# Mutational analysis of a nanobody against a bacterial lipoyl-binding domain

The site on this bacterial lipoyl-binding domain-containing protein posed a mixed chemical problem. Its strands and loops presented small nonpolar side chains among lysines and exposed backbone groups, so a binder had to cover greasy patches while satisfying their polar neighbours. All structures and binding outcomes here came from prediction, and none was measured.

Target sequence: MSVTVLVKLPKLGLTMQEGELVDWLVSDGDTVEAGQPIYLLGTDKVEHEIDSPAAGTIRLIGEVETKYQVGDVLAKIAPA

Starting nanobody: EVQLVESGGGLVQAGGSLRLSCVASGIDLDSDIQAWYRQPPGNERDWVATIFTSSTLYADSVKGRFTVSRDNAKNTLYLQMNSLEPEDTATYYCWDYDYQIWGQGTLVTVSS

Folding the sequences together gives this model.
């Protein structure tokens, strides 16, 4: 049974409800490592590098320069 | 305040077992993704395992020896470590994806 990790827009702070996907730091179909920065998230305060929660092949879903709500799926990772 | 606190580390002989705990406060661990990492003395932090939904992924070096579980009622993440080797000596950290936070770590020393 294959497993898919859903990469969601993280909360980061207790009051955060949305953020902007500023840029992808990886390309669609790339092999990523756990802890590797995969995208840049913009908030009112700063931009944050968001780390991959797992190793595997990443499929990008979110579009750059687009605002998303906390919990929106931005990518999927198929573990090796 | 959001906080992760690891415990259960200590000195153990090679071949032994330890169970680490990571207690969360200010957040519920029933968010999808948490992980264990470890940092051997003088080295970079290495990924150990990631738990999500009802599945867990492990680094090759620990497969078959380590098991991650989560008790949502106690808001606690566990790492069961069996057949410990000196190479498992490290400070172990839990990590939460949603808040991008780390615990302070718990030291595990495995003597030969």
């Amino acid at each position: 049974m294959s497993v898919t990790v859903l990469v969601k827009l993280p909360k980061l702070g207790l009051t955060m409800q949305e953020g902007e996907l500023v840029d992808w730091l990886v390309s669609d179909g790339d092999t990523v490592e756990a802890g590797q920065p995969i995208y840049l998230l913009g908030t009112d305060k700063v931009e944050h590098e968001i780390d991959s929660p797992a190793a595997g092949t990443i499929r990008l879903i979110g579009e750059v320069e687009t605002k998303y709500q906390v919990g929106d799926v931005l990518a999927k990772i198929a573990p090796a | 305040e959001v906080q992760l606190v690891e415990s259960g580390g200590g000195l153990v002989q090679a071949g032994g077992s330890l169970r680490l705990s990571c207690v969360a406060s200010g957040i519920d661990l029933d968010s999808d993704i948490q992980a264990w990492y470890r940092q051997p003395p003088g080295n970079e932090r290495d990924w150990v395992a990631t738990i999500f939904t009802s599945s867990t992924l492990y680094a090759d070096s620990v497969k078959g020896r380590f098991t991650v579980s989560r008790d949502n009622a106690k808001n606690t993440l566990y790492l069961q470590m069996n057949s410990l080797e000196p190479e498992d000596t490290a400070t172990y950290y839990c990590w939460d994806y949603d808040y991008q936070i780390w615990g302070q770590g718990t030291l595990v020393t495995v003597s030969s």

Residues were numbered sequentially along each chain, not by an antibody scheme. The nanobody initially met the target through all three binding loops (CDR1 to CDR3) and the framework residues Tyr37 and Trp47. Every mutation was in the nanobody, and each variant was made from, and compared with, the best design so far.

## 1. Phe52Gln + Leu57Gln

In CDR2, Phe52 lay against target Val3 and Val5, and Leu57 against target Pro79. The variant with glutamine at both positions ranked higher and was carried forward. Gln52 touched target Val5 and hydrogen-bonded to the Leu6 backbone, while Gln57 kept the Pro79 contact and bonded to the target Ala55 backbone. The amides probably satisfied backbone groups that nonpolar side chains could not, though neither mutation was tested alone.

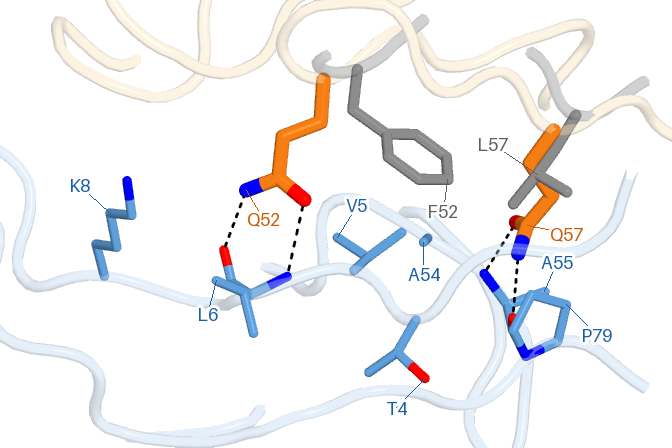
Phe52Gln + Leu57Gln near target Val5, Leu6, Ala55 and Pro79, with old side chains gray, new ones orange and target residues blue. Throughout, dashed lines are the polar contacts of just the one model drawn; some don't hold up in repeat predictions, and the text doesn't count them.

## 2. Asp32Tyr

Asp32 in CDR1 had begun in a salt bridge with target Lys8, but now only grazed Lys8 and Leu6. Computed binding fell sharply with tyrosine. No reliable binding geometry emerged, so lost charge and added bulk were only tentative explanations.

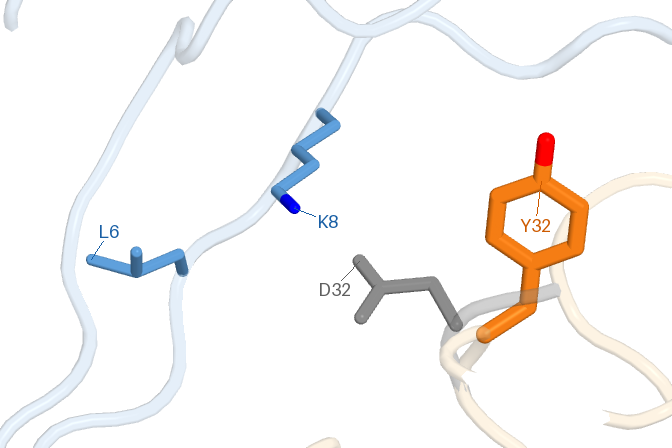
Asp32Tyr, laid onto the earlier design's pose, beside target Leu6 and Lys8.

## 3. Asp32Leu

Leucine replaced the same aspartate at the edge of target Leu6 and Lys8. This variant ranked lower. Leu32 found no lasting partner, and the nanobody's Tyr37 and Gln52 lost their hydrogen bonds to the target backbone. Both substitutions removed a negative charge near Lys8, suggesting that it helped even without close contact.

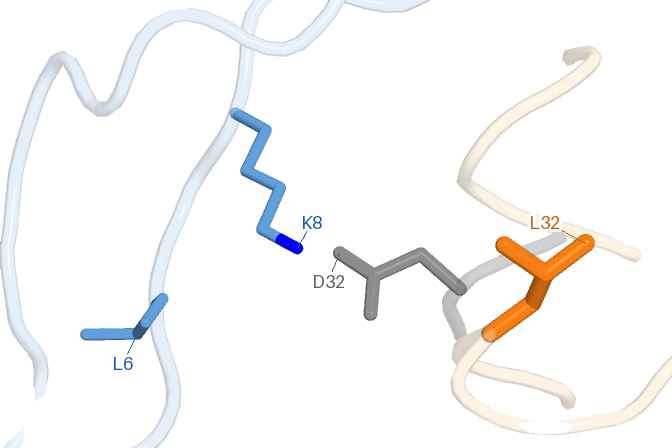
Asp32Leu beside target Leu6 and Lys8.

## 4. Ser55Tyr

Ser55 in CDR2 touched only target Val3. With tyrosine there, computed binding went up, and the variant became the best design so far. The ring reached target Val3, Val5 and Pro79, a nonpolar patch that probably suited a larger, more hydrophobic side chain.

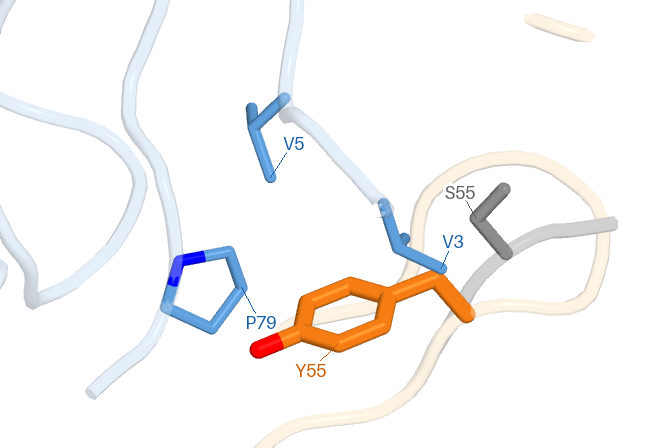
Ser55Tyr with target Val3, Val5 and Pro79.

## 5. Tyr97Gly

Tyr97 in CDR3 rested against target Lys8, Pro10, Ile50 and Pro53, and hydrogen-bonded to Tyr39 and the Lys8 backbone. Removing its side chain ranked the design far lower. Glycine merely brushed Pro10, and neighbouring Asp98 lost its backbone bond to target Leu12. The tyrosine apparently both filled the site and steadied the loop.

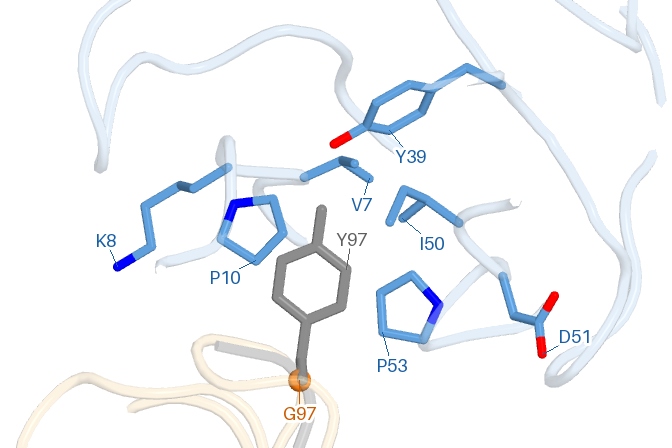
Tyr97Gly amid target Lys8, Pro10, Tyr39, Ile50 and Pro53.

## 6. Trp95Asn + Tyr99Trp

Within CDR3, Trp95 covered target Pro53, and Tyr99 lay against target Lys11 and Leu14. Computed binding went down for the pair. Trp99 kept the tyrosine's partners, but Asn95 made no persistent contact, and Tyr97 traded its bond to the target Lys8 backbone for one to Asp51. Uncovering the proline was a plausible cause, which this variant alone could not establish.

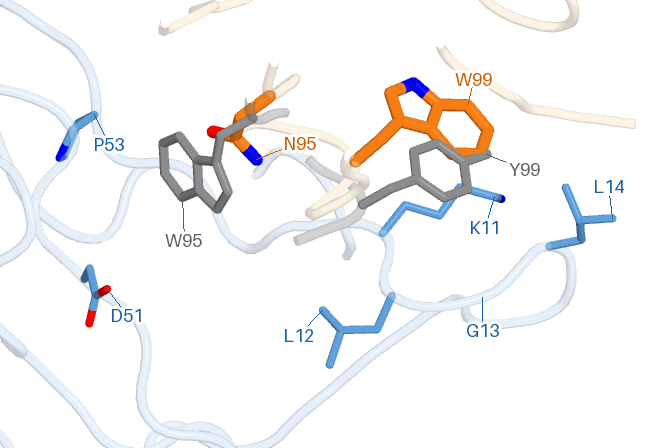
Trp95Asn + Tyr99Trp with target Lys11, Leu14 and Pro53.

## 7. Thr50His

Thr50 in CDR2 hydrogen-bonded to the backbone of target Pro53. The histidine variant ranked much lower. His50 kept that bond and added contact with target Ala34 and Pro53, but Tyr55 lost target Val5 and Gln57 lost its packing against target Ala55. The ring was probably too large to let CDR2 settle.

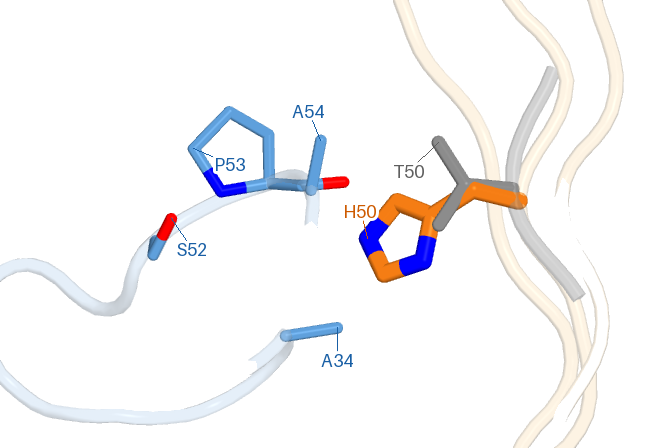
Thr50His near target Ala34 and Pro53.

## 8. Tyr55Leu + Tyr99Met

Tyr55 spanned target Val3, Val5 and Pro79, while Tyr99 met target Lys11 and Leu14. Replacing both left the ranking about the same, and neither mutation was kept. Leu55 reached only Val3, Met99 shifted to target Leu12, and Asp98 lost its backbone pairing. The contacts did not explain this tolerance, though leucine's nonpolar character may have sufficed at position 55.

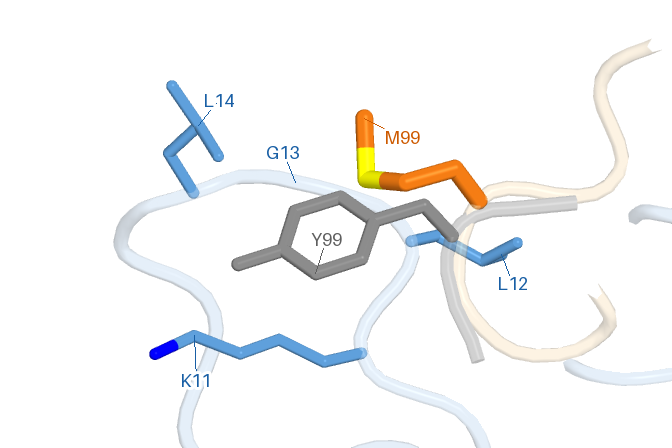
Tyr99Met beside target Lys11, Leu12 and Leu14.

## 9. Tyr99Ser

Serine replaced the ring that lay against target Lys11 and Leu14. Computed binding was essentially unchanged. Ser99 only skimmed Lys11, implying that the ring had contributed little. The hydrogen bonds from Tyr37 and Gln52 to the target also disappeared without evident cost.

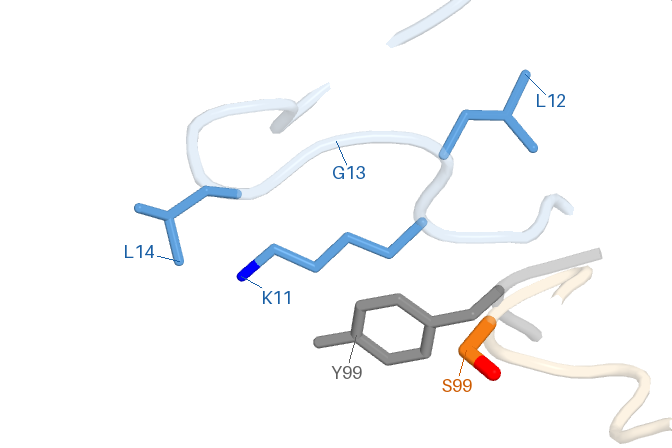
Tyr99Ser beside target Lys11 and Leu14.

## 10. Tyr55Pro + Asp98Glu

Tyr55 covered the target's valine patch and Pro79, while Asp98 in CDR3 touched target Lys11 and paired backbone to backbone with Lys11 and Leu12. The double mutant ranked lower. Pro55 retained only target Val3, and Glu98 only the backbone bond to Lys11. Proline may have distorted CDR2, but the two effects were not separated.

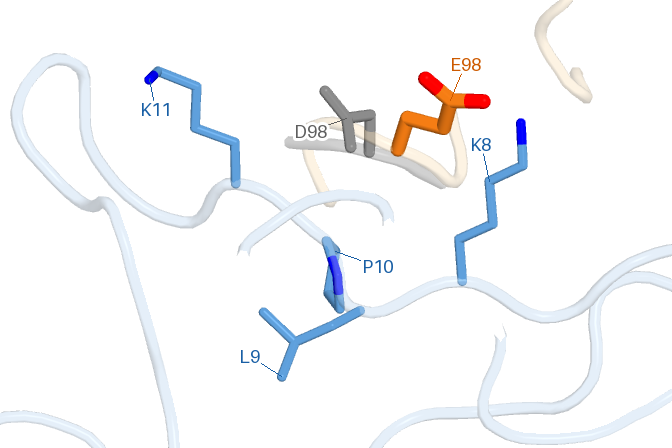
Asp98Glu near target Pro10 and Lys11.

## 11. Tyr97Pro + Tyr99Val

Tyr97 sat among target Lys8, Pro10, Tyr39, Ile50 and Pro53, with Tyr99 against Lys11 and Leu14. Computed binding dropped steeply. Pro97 touched only Pro53, which Trp95 no longer covered, and Val99 scarcely reached Pro10 and Lys11. Given the earlier glycine and serine results, losing Tyr97 was the likelier cause.

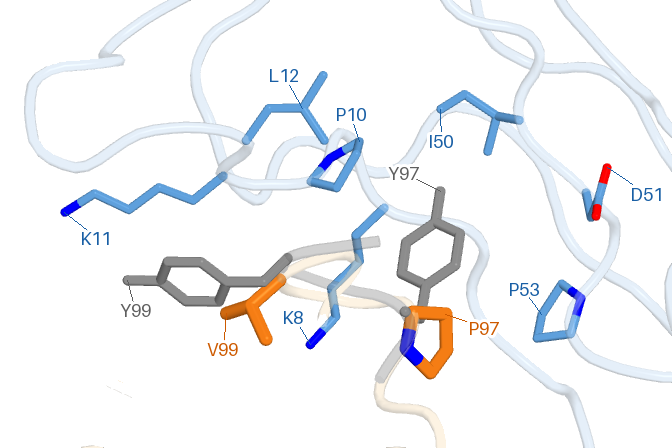
Tyr97Pro + Tyr99Val with target Lys8, Pro10, Lys11, Ile50 and Pro53.

## 12. Thr50Ile

Isoleucine replaced the threonine bonded to the target Pro53 backbone. The result ranked far lower. The new side chain pressed against target Pro53 and Ala54 without a hydrogen bond, and Gln52 lost target Val5. As with histidine, extra bulk seemed poorly accommodated, and here the hydrogen-bond donor was also gone.

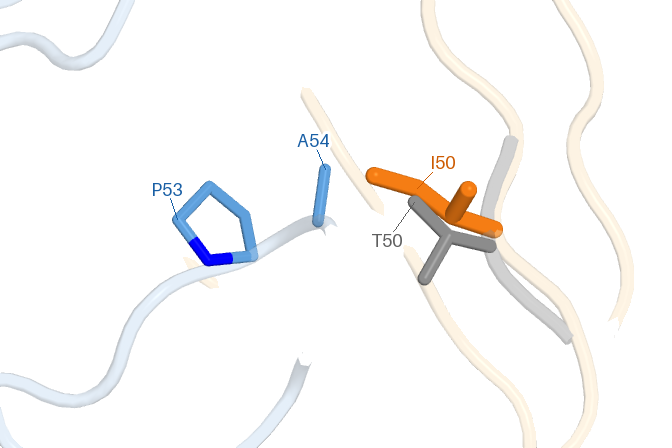
Thr50Ile against target Pro53 and Ala54.

## 13. Tyr99Phe

This mutation removed the hydroxyl from the ring beside target Lys11 and Leu14. The ranking held roughly level. Phe99 lay along target Leu12, Gly13 and Leu14 instead, suggesting that neither the hydroxyl nor the ring's exact placement mattered much.

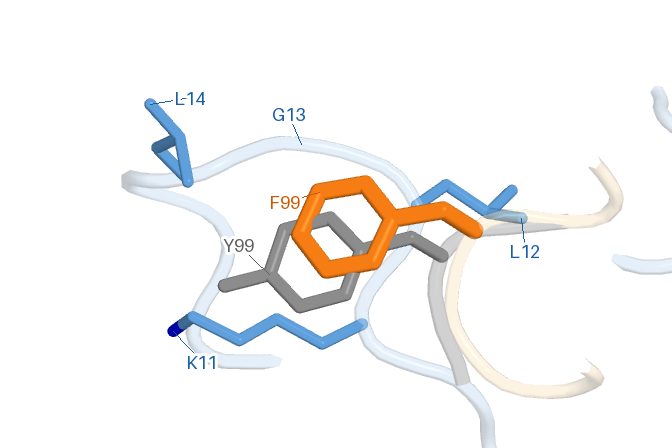
Tyr99Phe along target Lys11, Leu12, Gly13 and Leu14.

## 14. Ile33Val

Ile33 in CDR1 rested against target Pro53. Shortening it to valine made no appreciable difference to computed binding, and isoleucine was retained. Val33 still reached the proline, so the extra carbon appeared dispensable.

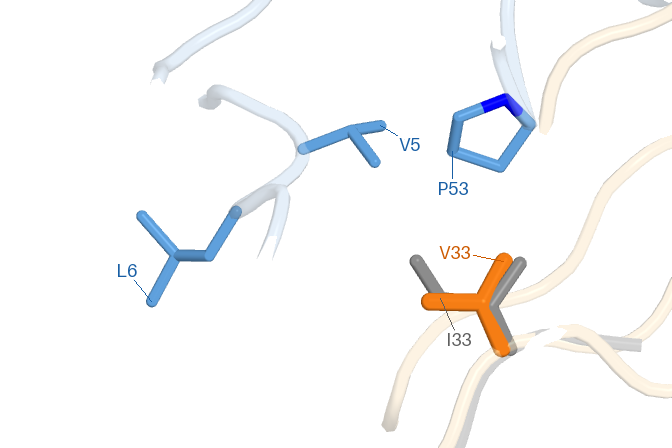
Ile33Val near target Pro53.

## 15. Tyr99Trp

Tryptophan, this time alone, replaced the tyrosine against target Lys11 and Leu14. The variant ranked about level with the best design so far. Trp99 touched only Lys11. Its neutrality pointed to Trp95Asn as the source of the decline in variant 6.

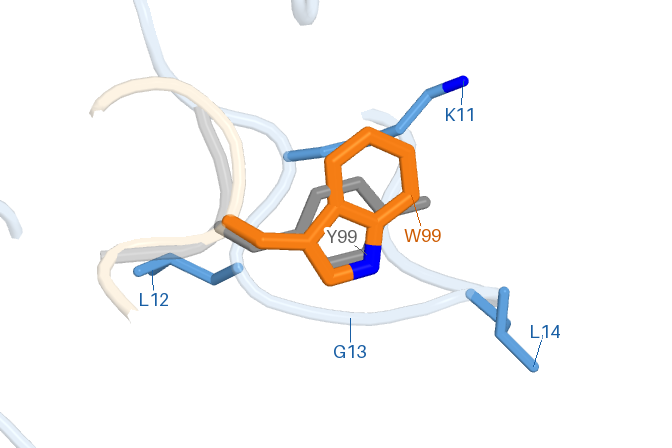
Tyr99Trp beside target Lys11 and Leu14.

## 16. Asp98Pro + Tyr99Val

Asp98 paired with the backbone of target Lys11 and Leu12, and Tyr99 contacted Lys11 and Leu14. Computed binding went down heavily. The complex could not be modelled with confidence, leaving no contacts to interpret. Proline was the likelier cause, since it lacks a backbone NH and restricts loop shape, whereas position 99 had been permissive.

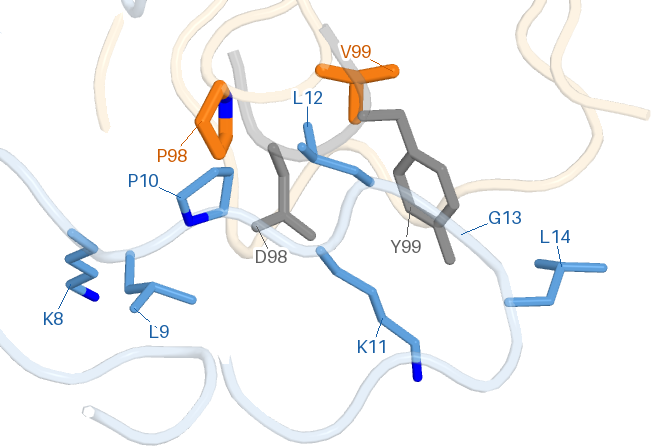
Asp98Pro + Tyr99Val near target Lys11, Leu12 and Leu14.

## 17. Thr50Ser

Serine preserved the hydroxyl of the threonine bonded to the target Pro53 backbone, but lacked its methyl group. This variant ranked lower. The bond survived, although Gln52 lost its own to target Leu6. The methyl may have oriented the hydroxyl or supported the loop, making threonine a closer fit than smaller or larger residues.

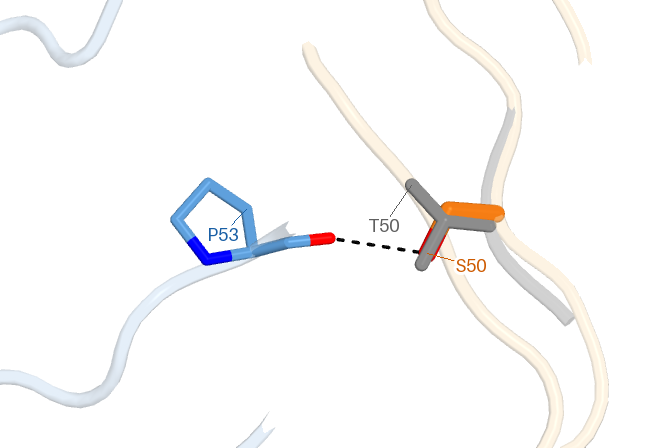
Thr50Ser beside target Pro53.

## 18. Ile33Met

Methionine replaced the branched side chain resting against target Pro53. A large fall in computed binding followed. Met33 kept Pro53 and also reached target Val5, so the contacts did not account for the loss. Since valine had been tolerated, the position may have required a compact, β-branched residue.

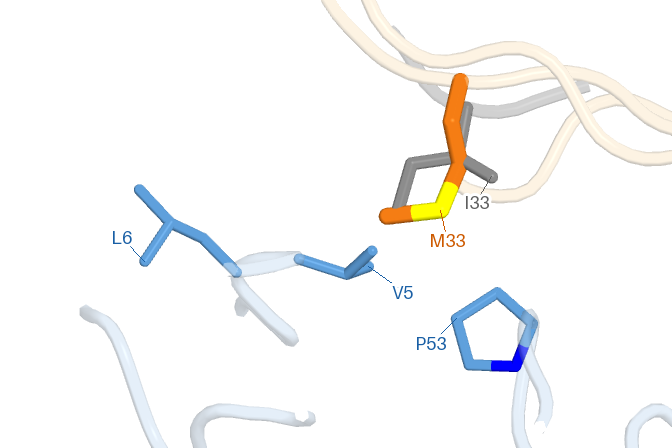
Ile33Met with target Val5 and Pro53.

## 19. Asp98Leu

Asp98 touched target Lys11 and hydrogen-bonded to the backbone of Lys11 and Leu12. The leucine variant ranked higher and was carried forward. Leu98 kept only the backbone bond to Lys11, while Gln52 gained a bond to the target Thr4 backbone and Tyr97 lost target Pro10. These contacts did not clearly explain the gain, though leucine may have spared the cost of partly burying a carboxylate.

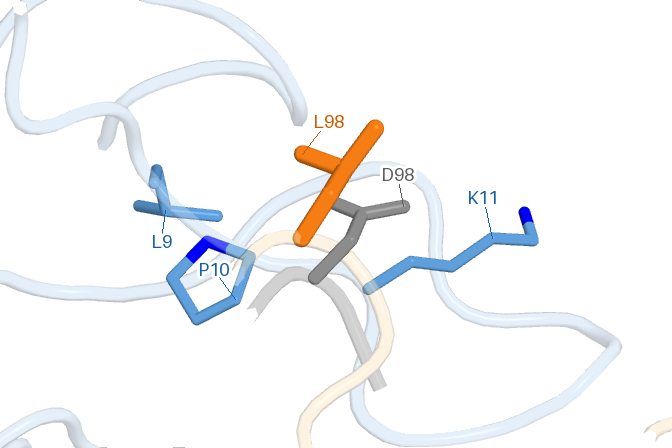
Asp98Leu near target Leu9, Pro10 and Lys11.

## The best design

Variant 19 was the best overall, carrying Phe52Gln + Ser55Tyr + Leu57Gln + Asp98Leu. It ranked far higher than the starting nanobody, with a confidently predicted interface.

Final sequence: EVQLVESGGGLVQAGGSLRLSCVASGIDLDSDIQAWYRQPPGNERDWVATIQTSYTQYADSVKGRFTVSRDNAKNTLYLQMNSLEPEDTATYYCWDYLYQIWGQGTLVTVSS

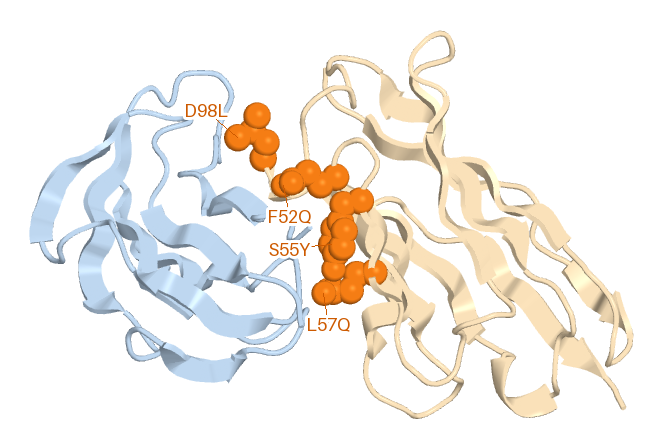
The final complex, with the target pale blue, the nanobody pale orange and side chains that differ from the start as orange spheres.

## What the predictions favored

The interface centred on target Pro53 and the neighbouring Lys8, Tyr39 and Ile50. The predictions favored a nanobody with Tyr97 to pack and hydrogen-bond there, Trp95 and a compact isoleucine or valine at position 33 against the proline, and Thr50 to bond with its backbone.

In CDR2, they favored glutamines at positions 52 and 57, tested only together, facing exposed target backbone, and a sizeable hydrophobic residue at 55 over target Val3, Val5 and Pro79. Position 98 paired with the target Lys11 backbone and did best as leucine, while aspartate was preferred at 32, near target Lys8. Position 99 accepted small and large residues alike. Framework Tyr37 and Trp47 met target Gly35 and Ala34 but were never varied.

The changes to avoid were removing Tyr97, making position 50 larger or smaller, lengthening position 33 to methionine, and placing tyrosine or leucine at 32. Shrinking Trp95 and introducing proline at 55 or 98 also appeared unfavorable, though only in paired mutations. Added contact alone did not reliably raise computed binding.